The starting design is a nanobody modelled against a protein kinase domain-containing protein from Nonomuraea. Every structure and binding effect described here comes from computation, and none has been measured.

Target sequence: QPGSLNLHLQQRAGAGVSLAWSLQVLDQVLAGLQAAALSDIIHLDIKPQNIVLDGPANIRIIDWGMSQLHQAGKSVSTVSPGGTKWFASPEQLGATDAAPSGLSDLYGVGALAYWLLTGQAPLRREIETTIGTDAGADLLQVRHLMQAGTRPERADHLTPNVPEHLGRLIDQWLNYTPTNRIPHGMNPTAALSWARTALS

Starting nanobody: EVQLVESGGGLVQPGGSLRLSCTTSTSIFSLYRMGWYRQAPGKQRELVASIITPRFINYADSMKGRFTISRDNARNTVFLEMNNLTTEDTAVYYCNARFKFGVDDSPDYWGQGTQVTVSS

Predicted complex (target, then binder):
């Protein structure tokens, strides 16, 4: 049985994370989120560990635990225990006043895309400059960078095979203001359908 | 397990230059983010520079303009060119490797370090 996306890349020994393959993975993640959204389900914990390769061209999204808390009306402003801070949206980290929503999942897909295309999560490079070395960043440091307006370097600037328009799209999905992750005036319920079209 | 062997340290006068090298044992060197760190006596280990690709390089602010990191994937080697050295650069310099697509609990690998001493 295929493992999670991060373990898959580790086991392949870096045998080509091509742009085309990355876009197929991202489209399938968006498709899975789109299907869940039809039942008003949002994931809120999109990260490489929660994406399982189930055959050569298929993925499954796992670990819907944060979705269960949200459905029960509980606060979901925190990152799950043992979860990674690098893929959580500003609204989940408390960096803004916005409540988590389906647009939080689009941010998570943006972070996943950034990771797939550059090899690092957004803001990880920027924090390493600030805190130096062996001290791992914590949630407060990530939140403070977001509140200060610090942006991750664009993926197309770091990775030459990423087209400029894709770099701009990922940067848009990583906007700290949820409504700016989609075109101005678009109904948020159309966000995932639009994202799949924009990716293609 | 990734094993790292540093070389190129030594004694140099202020204003001088040194080139550090770090060779790895792995056949998958290109999958690693490589870095140089240093630890001066009584101080915490700090980042000097890191590299994934020639376009994806990170320098600590204090090192800008004097130090250059590079890598040769064909020879499994990462380099640190250090220019205009001062006594403040005296430290043990460590090579570091981290898997490119690592997540929070992915291990770092460290060399044994090479001493750089800047003294007149």
């Amino acid at each position: 049985q295929p493992g999670s996306l991060n373990l898959h890349l580790q086991q392949r020994a870096g045998a080509g994370v091509s742009l085309a393959w990355s876009l197929q993975v991202l489209d399938q993640v968006l498709a899975g989120l789109q299907a869940a959204a039809l039942s008003d389900i949002i994931h809120l914990d999109i990260k490489p560990q929660n994406i399982v390769l189930d055959g050569p061209a298929n993925i499954r999204i796992i670990d819907w635990g944060m979705s269960q808390l949200h459905q029960a009306g509980k606060s979901v402003s925190t990152v799950s225990p043992g979860g990674t801070k690098w893929f959580a949206s500003p609204e989940q980290l408390g960096a803004t006043d916005a409540a988590p929503s389906g647009l939080s999942d689009l941010y998570g897909v943006g972070a996943l895309a950034y990771w797939l295309l550059t090899g690092q999560a957004p803001l990880r490079r920027e924090i390493e400059t600030t805190i130096g070395t062996d001290a791992g960043a914590d949630l407060l440091q990530v939140r403070h960078l977001m509140q200060a307006g610090t942006r991750p370097e664009r993926a197309d600037h770091l990775t030459p095979n990423v087209p400029e328009h894709l770099g701009r799209l990922i940067d848009q999905w990583l906007n700290y203001t949820p409504t700016n992750r989609i075109p101005h005036g678009m109904n948020p319920t159309a966000a995932l359908s639009w994202a799949r079209t924009a990716l293609s | 397990e990734v094993q790292l062997v540093e070389s190129g340290g030594g004694l140099v006068q202020p204003g001088g230059s040194l080139r550090l090298s770090c060779t790895t044992s792995t056949s998958i060197f290109s999958l690693y983010r490589m870095g140089w760190y240093r630890q001066a006596p009584g101080k915490q280990r700090e980042l000097v520079a890191s590299i994934i690709t020639p376009r994806f390089i990170n320098y600590a602010d204090s090192m800008k303009g004097r130090f250059t990191i590079s890598r040769d994937n064909a020879r499994n080697t990462v380099f640190l060119e250090m220019n205009n050295l001062t006594t403040e650069d005296t430290a043990v310099y460590y090579c570091n490797a981290r898997f490119k697509f690592g997540v929070d609990d992915s291990p770092d690998y460290w060399g044994q370090g090479t001493q750089v001493t800047v003294s007149s």

Residues are numbered sequentially along each chain, without an antibody scheme. The nanobody's CDR1 rests against the target helix carrying Ala13, while CDR2 lies along target Thr118, Gln120, Arg125 and Leu158. From CDR3, Phe101 reaches into a largely nonpolar patch around target Trp115, and the nanobody's Arg33 and Arg98 form salt bridges with target Glu128. Each mutant is made from the running best, initially this design, and compared with it.

## Mutant 1: F99I

F99I is predicted to bind about as well as the starting design. In CDR3, Phe99 packs against target Leu9 and Gln10, whereas the smaller isoleucine reaches only Gln10. The nanobody's Phe101 gains backbone hydrogen bonds, but its Lys100 and Asp104 lose contacts, perhaps cancelling the benefit. The mutation is not kept.

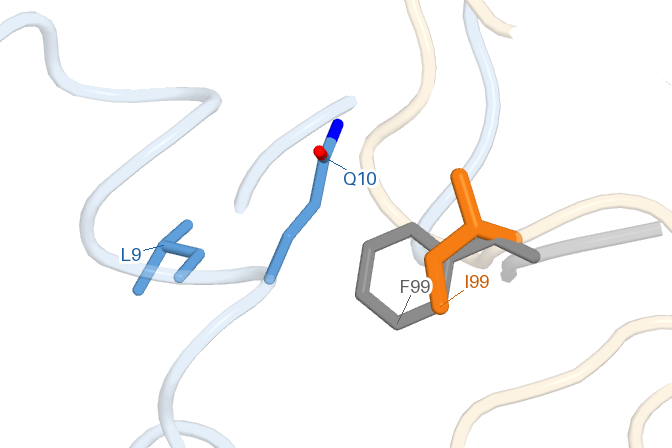
F99I beside target Leu9 and Gln10, with the old side chain gray, the new one orange and target residues blue. Throughout, dashed lines are the polar contacts of just the one model drawn; some don't hold up in repeat predictions, and the text doesn't count them.

## Mutant 2: K100E

With K100E, predicted binding is far worse. Lys100 in CDR3 lies against target Gly119, and the glutamate version has no reliable pose. Reversing the charge may be the cause, though that contact alone does not explain it.

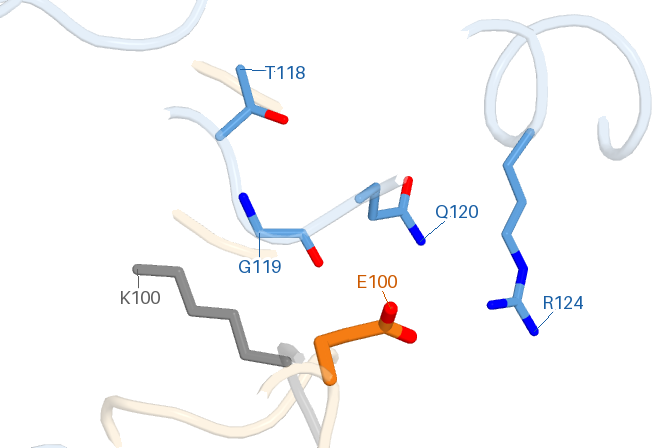
K100E laid onto the earlier pose, near target Thr118, Gly119, Gln120 and Arg124.

## Mutant 3: L31F/F56R

L31F/F56R is predicted to bind far worse, and cannot be placed with confidence. The larger ring at CDR1 position 31 may crowd target Ala13 and Gly14, while arginine at CDR2 position 56 would put a positive charge near target Arg125. Either could be responsible.

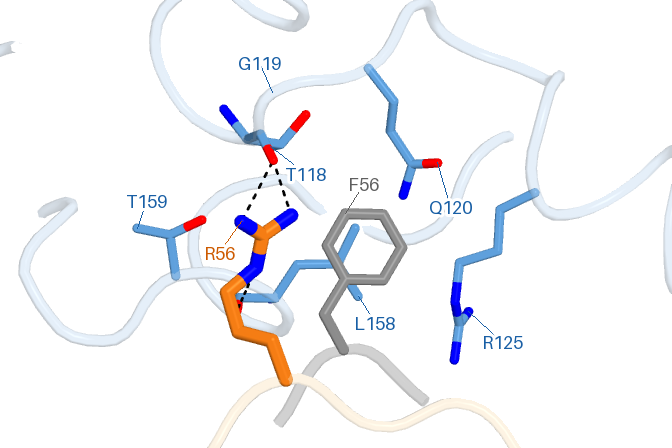
F56R among target residues including Thr118, Gln120, Arg125 and Leu158.

## Mutant 4: R55A

R55A leaves predicted binding essentially unchanged. Arg55 in CDR2 rests on target Leu158 and Pro160, while alanine only grazes His157 and Leu158. The long side chain seems dispensable, but the starting design remains the running best.

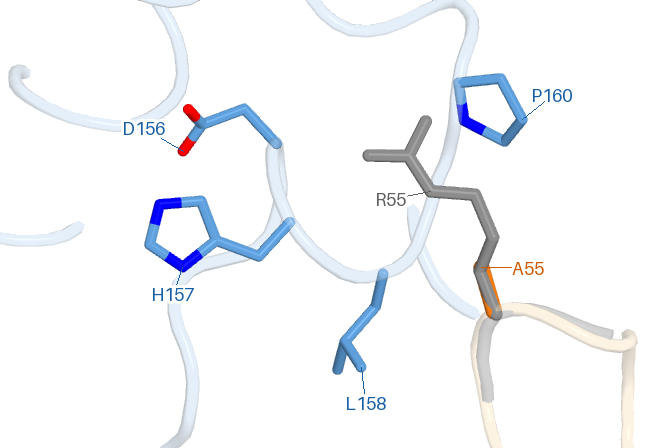
R55A beside target Asp156, His157, Leu158 and Pro160.

## Mutant 5: F99M/D104E

The CDR3 pair F99M/D104E is predicted to bind much as before and is set aside. Methionine leaves target Leu9 and scarcely reaches Gln10. The longer acid at 104 trades a hydrogen bond with target Trp86 for one to the Lys85 backbone, and packs against Thr84 and Lys85.

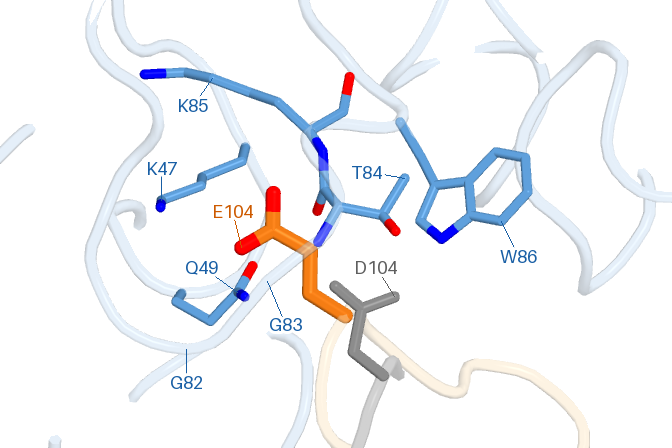
D104E near target Thr84, Lys85 and Trp86.

## Mutant 6: N58L/F101E

Predicted binding is far worse for N58L/F101E, which yields no dependable pose. Leucine cannot make the side-chain hydrogen bonds that Asn58 in CDR2 offers target Arg125 and Thr129. Glutamate replaces Phe101 with a charge among target Leu9, Val17, Trp115 and Leu116. Both mutations are plausible causes.

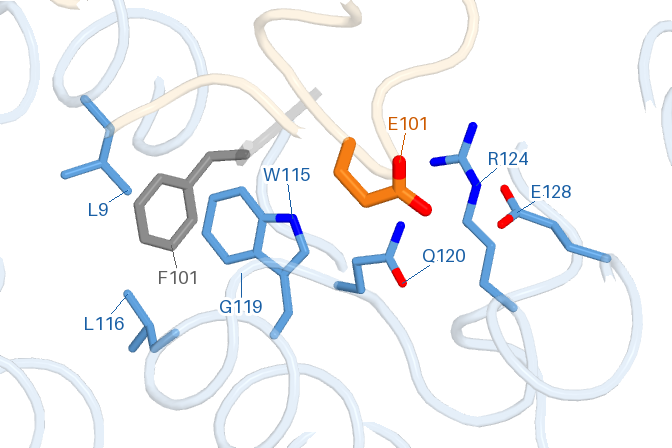
F101E laid onto the earlier pose, near target Leu9, Trp115, Leu116 and Gly119.

## Mutant 7: R55K/I57S

R55K/I57S, in CDR2, is predicted to bind worse. Lys55 finds no lasting partner, while Ser57 preserves the backbone hydrogen bond to target Arg125. The nanobody's Phe56 loses target Thr118 and Gln120, and its Asn58 loses Thr129, suggesting that the pair unsettles the loop.

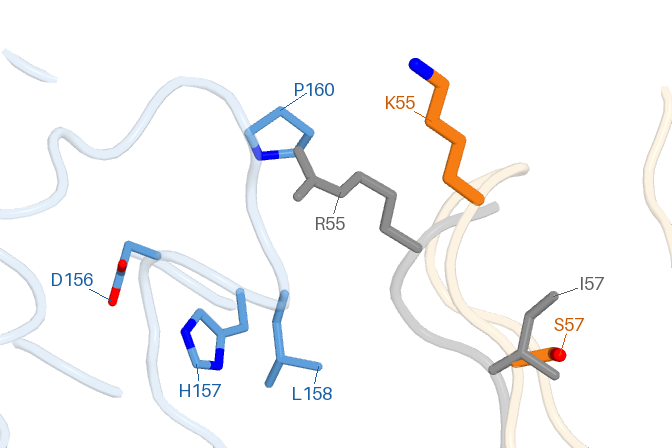
The R55K/I57S mutant near target Asp156, His157, Leu158 and Pro160.

## Mutant 8: N58Q

N58Q alone is predicted to bind far worse, with no convincing pose. Glutamine keeps the amide but extends it by a carbon. The hydrogen bonds to the target's Arg125 backbone and Thr129 probably depend on asparagine's shorter reach.

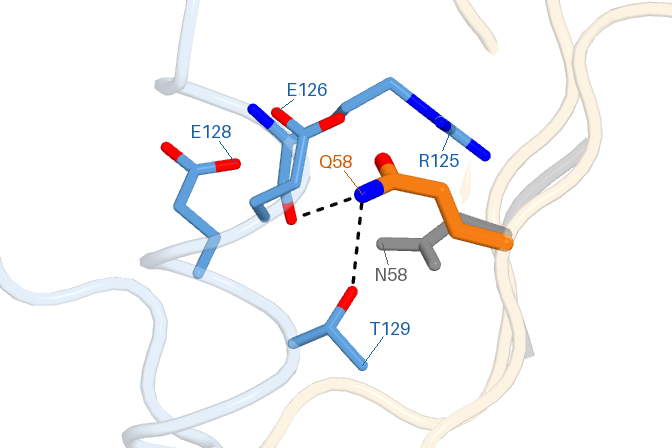
N58Q near target Arg125, Glu126, Glu128 and Thr129.

## Mutant 9: F101R

For F101R, predicted binding is far worse and the placement is uncertain. Phenylalanine's ring suits the nonpolar side chains of target Leu9, Val17, Trp115 and Leu116. Arginine, like glutamate earlier, would likely lose that packing and bury a charge.

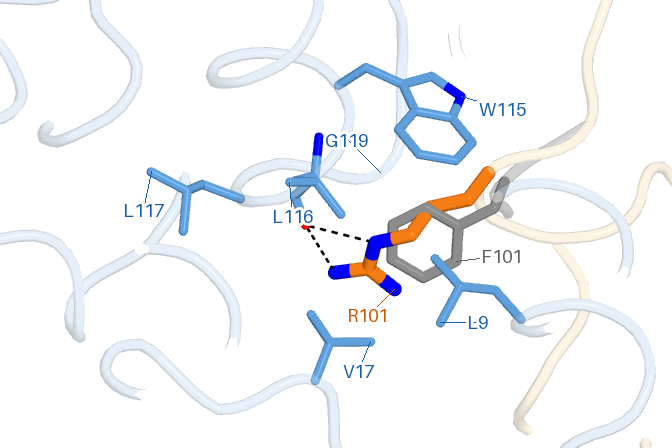
F101R among target residues including Leu9, Val17, Trp115 and Leu116.

## Mutant 10: I28N/F56Q

I28N/F56Q is predicted to bind better and becomes the running best. In CDR1, Asn28 only brushes target Ala13, where isoleucine packed. Gln56 gives up the ring's contacts with target Gln120 and Arg125, keeps Leu158 and hydrogen-bonds to the Thr118 backbone. That bond could explain the gain, but neither mutation is tested alone.

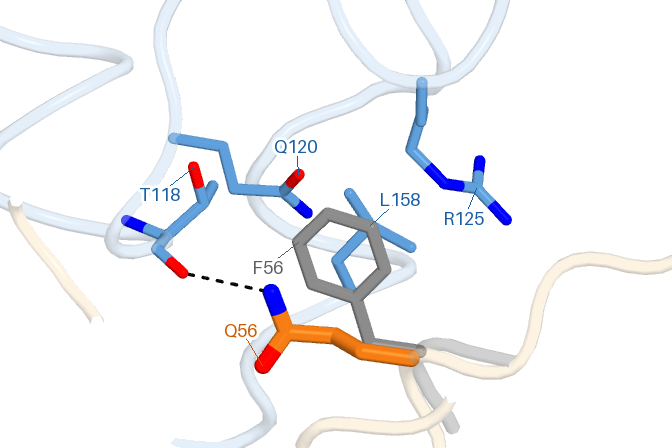
F56Q beside target Thr118, Gln120, Arg125 and Leu158.

## Mutant 11: R55L

Adding R55L makes little difference to predicted binding, so Arg55 stays. Leucine rests on target Pro160 just as arginine now does, suggesting that this contact needs no charge.

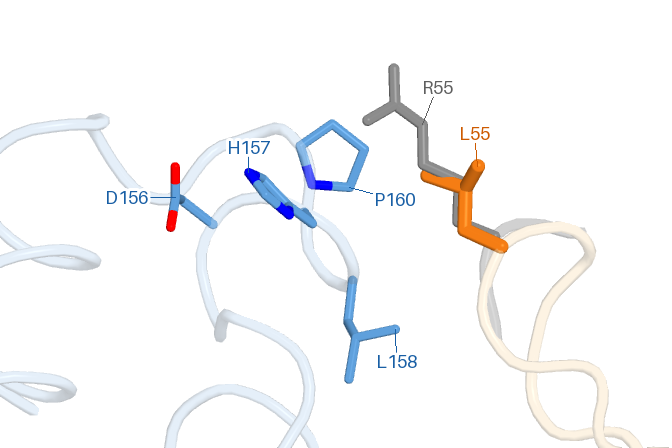
R55L near target Leu158 and Pro160.

## Mutant 12: N28V/R55M

N28V/R55M is predicted to bind worse than the running best. Val28 skims target Ala13 as asparagine did, and Met55 retains the packing on target Pro160. These unchanged contacts leave the decline unexplained.

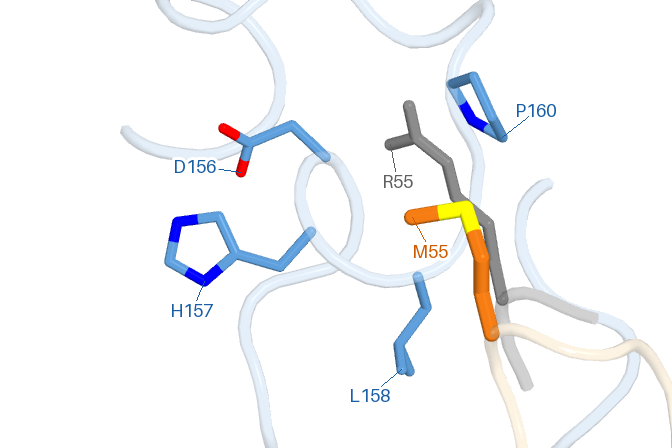
R55M near target Leu158 and Pro160.

## Mutant 13: R55H/K100R

Predicted binding holds roughly level with R55H/K100R, which is not carried forward. His55 contacts target Leu158 as well as Pro160. Arg100 stays positive but only grazes target Thr118, Gly119 and Gln120. Set beside K100E, this hints that charge matters more than close packing at 100.

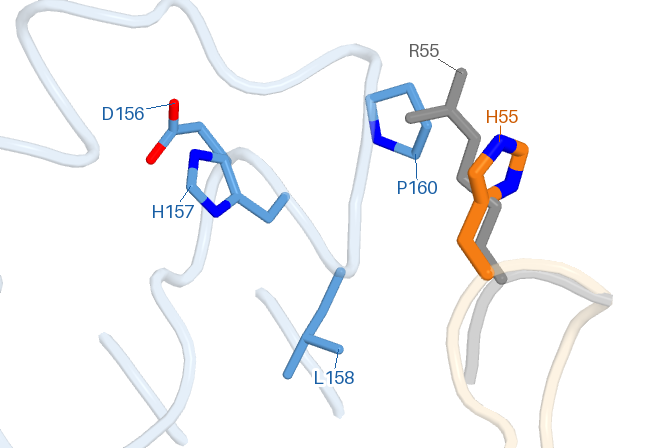
R55H near target Leu158 and Pro160.

## Mutant 14: F99I

On the I28N/F56Q background, F99I is predicted to bind better, making it the running best. Isoleucine again leaves target Leu9, and the nanobody's Phe101 again gains a backbone hydrogen bond to Gln10. This time its Leu31 also reaches Gln10, and its Asn58 bonds to target Glu128. A mutation's value can thus depend on its background.

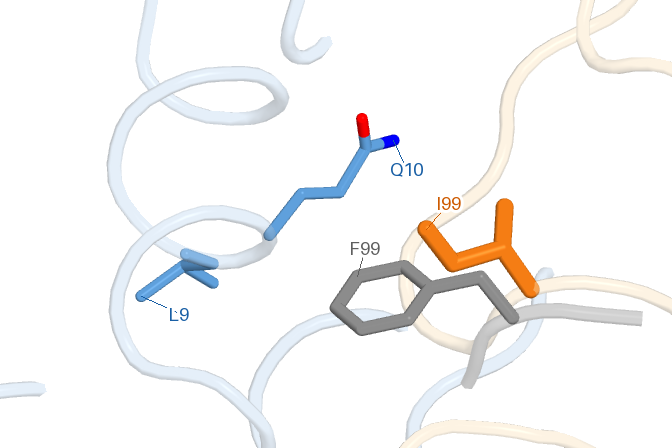
F99I on the I28N/F56Q background, beside target Leu9 and Gln10.

## Mutant 15: I52T/D104L

I52T/D104L is predicted to bind far worse. In CDR2, the smaller Thr52 loses isoleucine's packing on target Gln120. Asp104 in the running best hydrogen-bonds to target Trp86 and the Lys85 backbone, and forms a salt bridge with Lys85. Leucine can do none of this and instead lies against Gly82 and Gly83. Either loss may contribute.

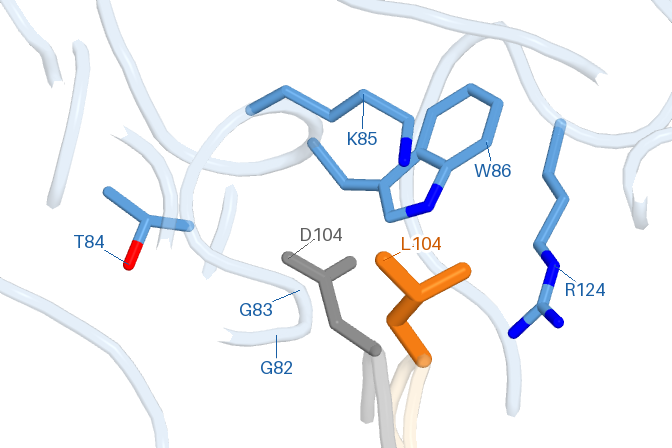
D104L near target Gly82, Gly83, Lys85 and Trp86.

## Mutant 16: R33K

R33K worsens predicted binding. In CDR1, lysine keeps the salt bridge to target Glu128, adds one to Asp134 and hydrogen-bonds to Gln120. However, the nanobody's Leu31 loses target Gln10, and its Tyr37 loses Thr133. Arginine's broader charged group may hold the interface in a better arrangement.

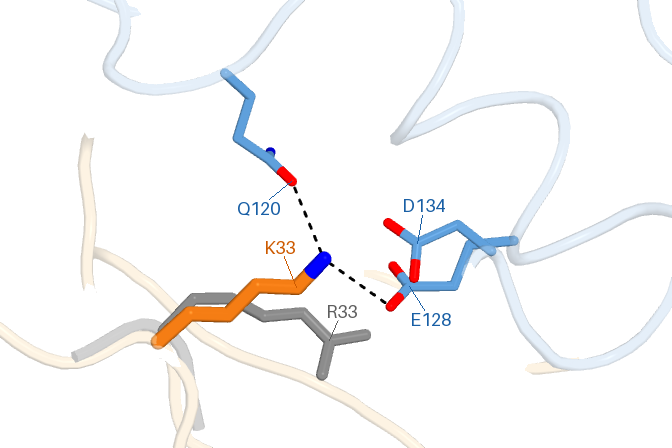
R33K among target Gln120, Glu128 and Asp134.

## Mutant 17: L31A/R55S

L31A/R55S is predicted to bind better and takes over as the running best. Ala31 keeps target Ala13 while releasing Gln10. Ser55 still packs on target Pro160, and hydrogen-bonds to the backbone of Leu158, where arginine had come to bond with that of His157. Smaller side chains may let the loops settle more comfortably, though the credit cannot be divided.

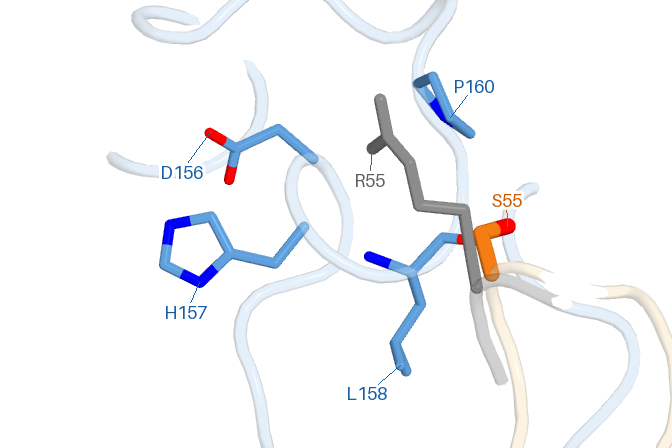
R55S beside target Asp156, His157, Leu158 and Pro160.

## What the predictions favor

The best design overall carries I28N/L31A/R55S/F56Q/F99I. It has a confidently modelled interface and is predicted to bind far better than the start.

Final nanobody: EVQLVESGGGLVQPGGSLRLSCTTSTSNFSAYRMGWYRQAPGKQRELVASIITPSQINYADSMKGRFTISRDNARNTVFLEMNNLTTEDTAVYYCNARIKFGVDDSPDYWGQGTQVTVSS

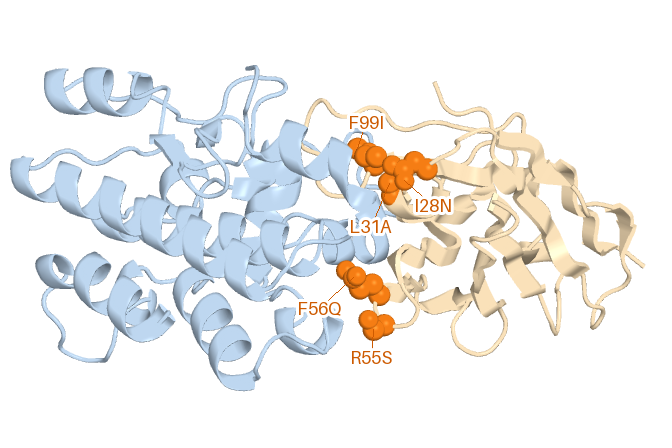
The final complex, with the target pale blue, the nanobody pale orange and its mutated side chains as orange spheres.

The predictions favor a nonpolar ring at nanobody position 101, against target Leu9, Val17, Trp115 and Leu116. They also favor asparagine at 58 for the target's Arg125 backbone, and arginine at 33 for Glu128. Arg98 shares that acidic partner but is never varied.

Around these anchors, Gln56 offers a hydrogen bond to the target's Thr118 backbone, and Ile99 suits Gln10 once I28N/F56Q is present. Asn28, Ala31 and Ser55 belong to favorable pairs, although 55 accepts several kinds of side chain. Keeping Ile52, Ile57, a positive residue at 100 and an acid at 104 is the cautious choice.

The predictions argue against a charge at 101, glutamate at 100, a longer side chain at 58 and lysine at 33, and against the pairs L31F/F56R and I52T/D104L.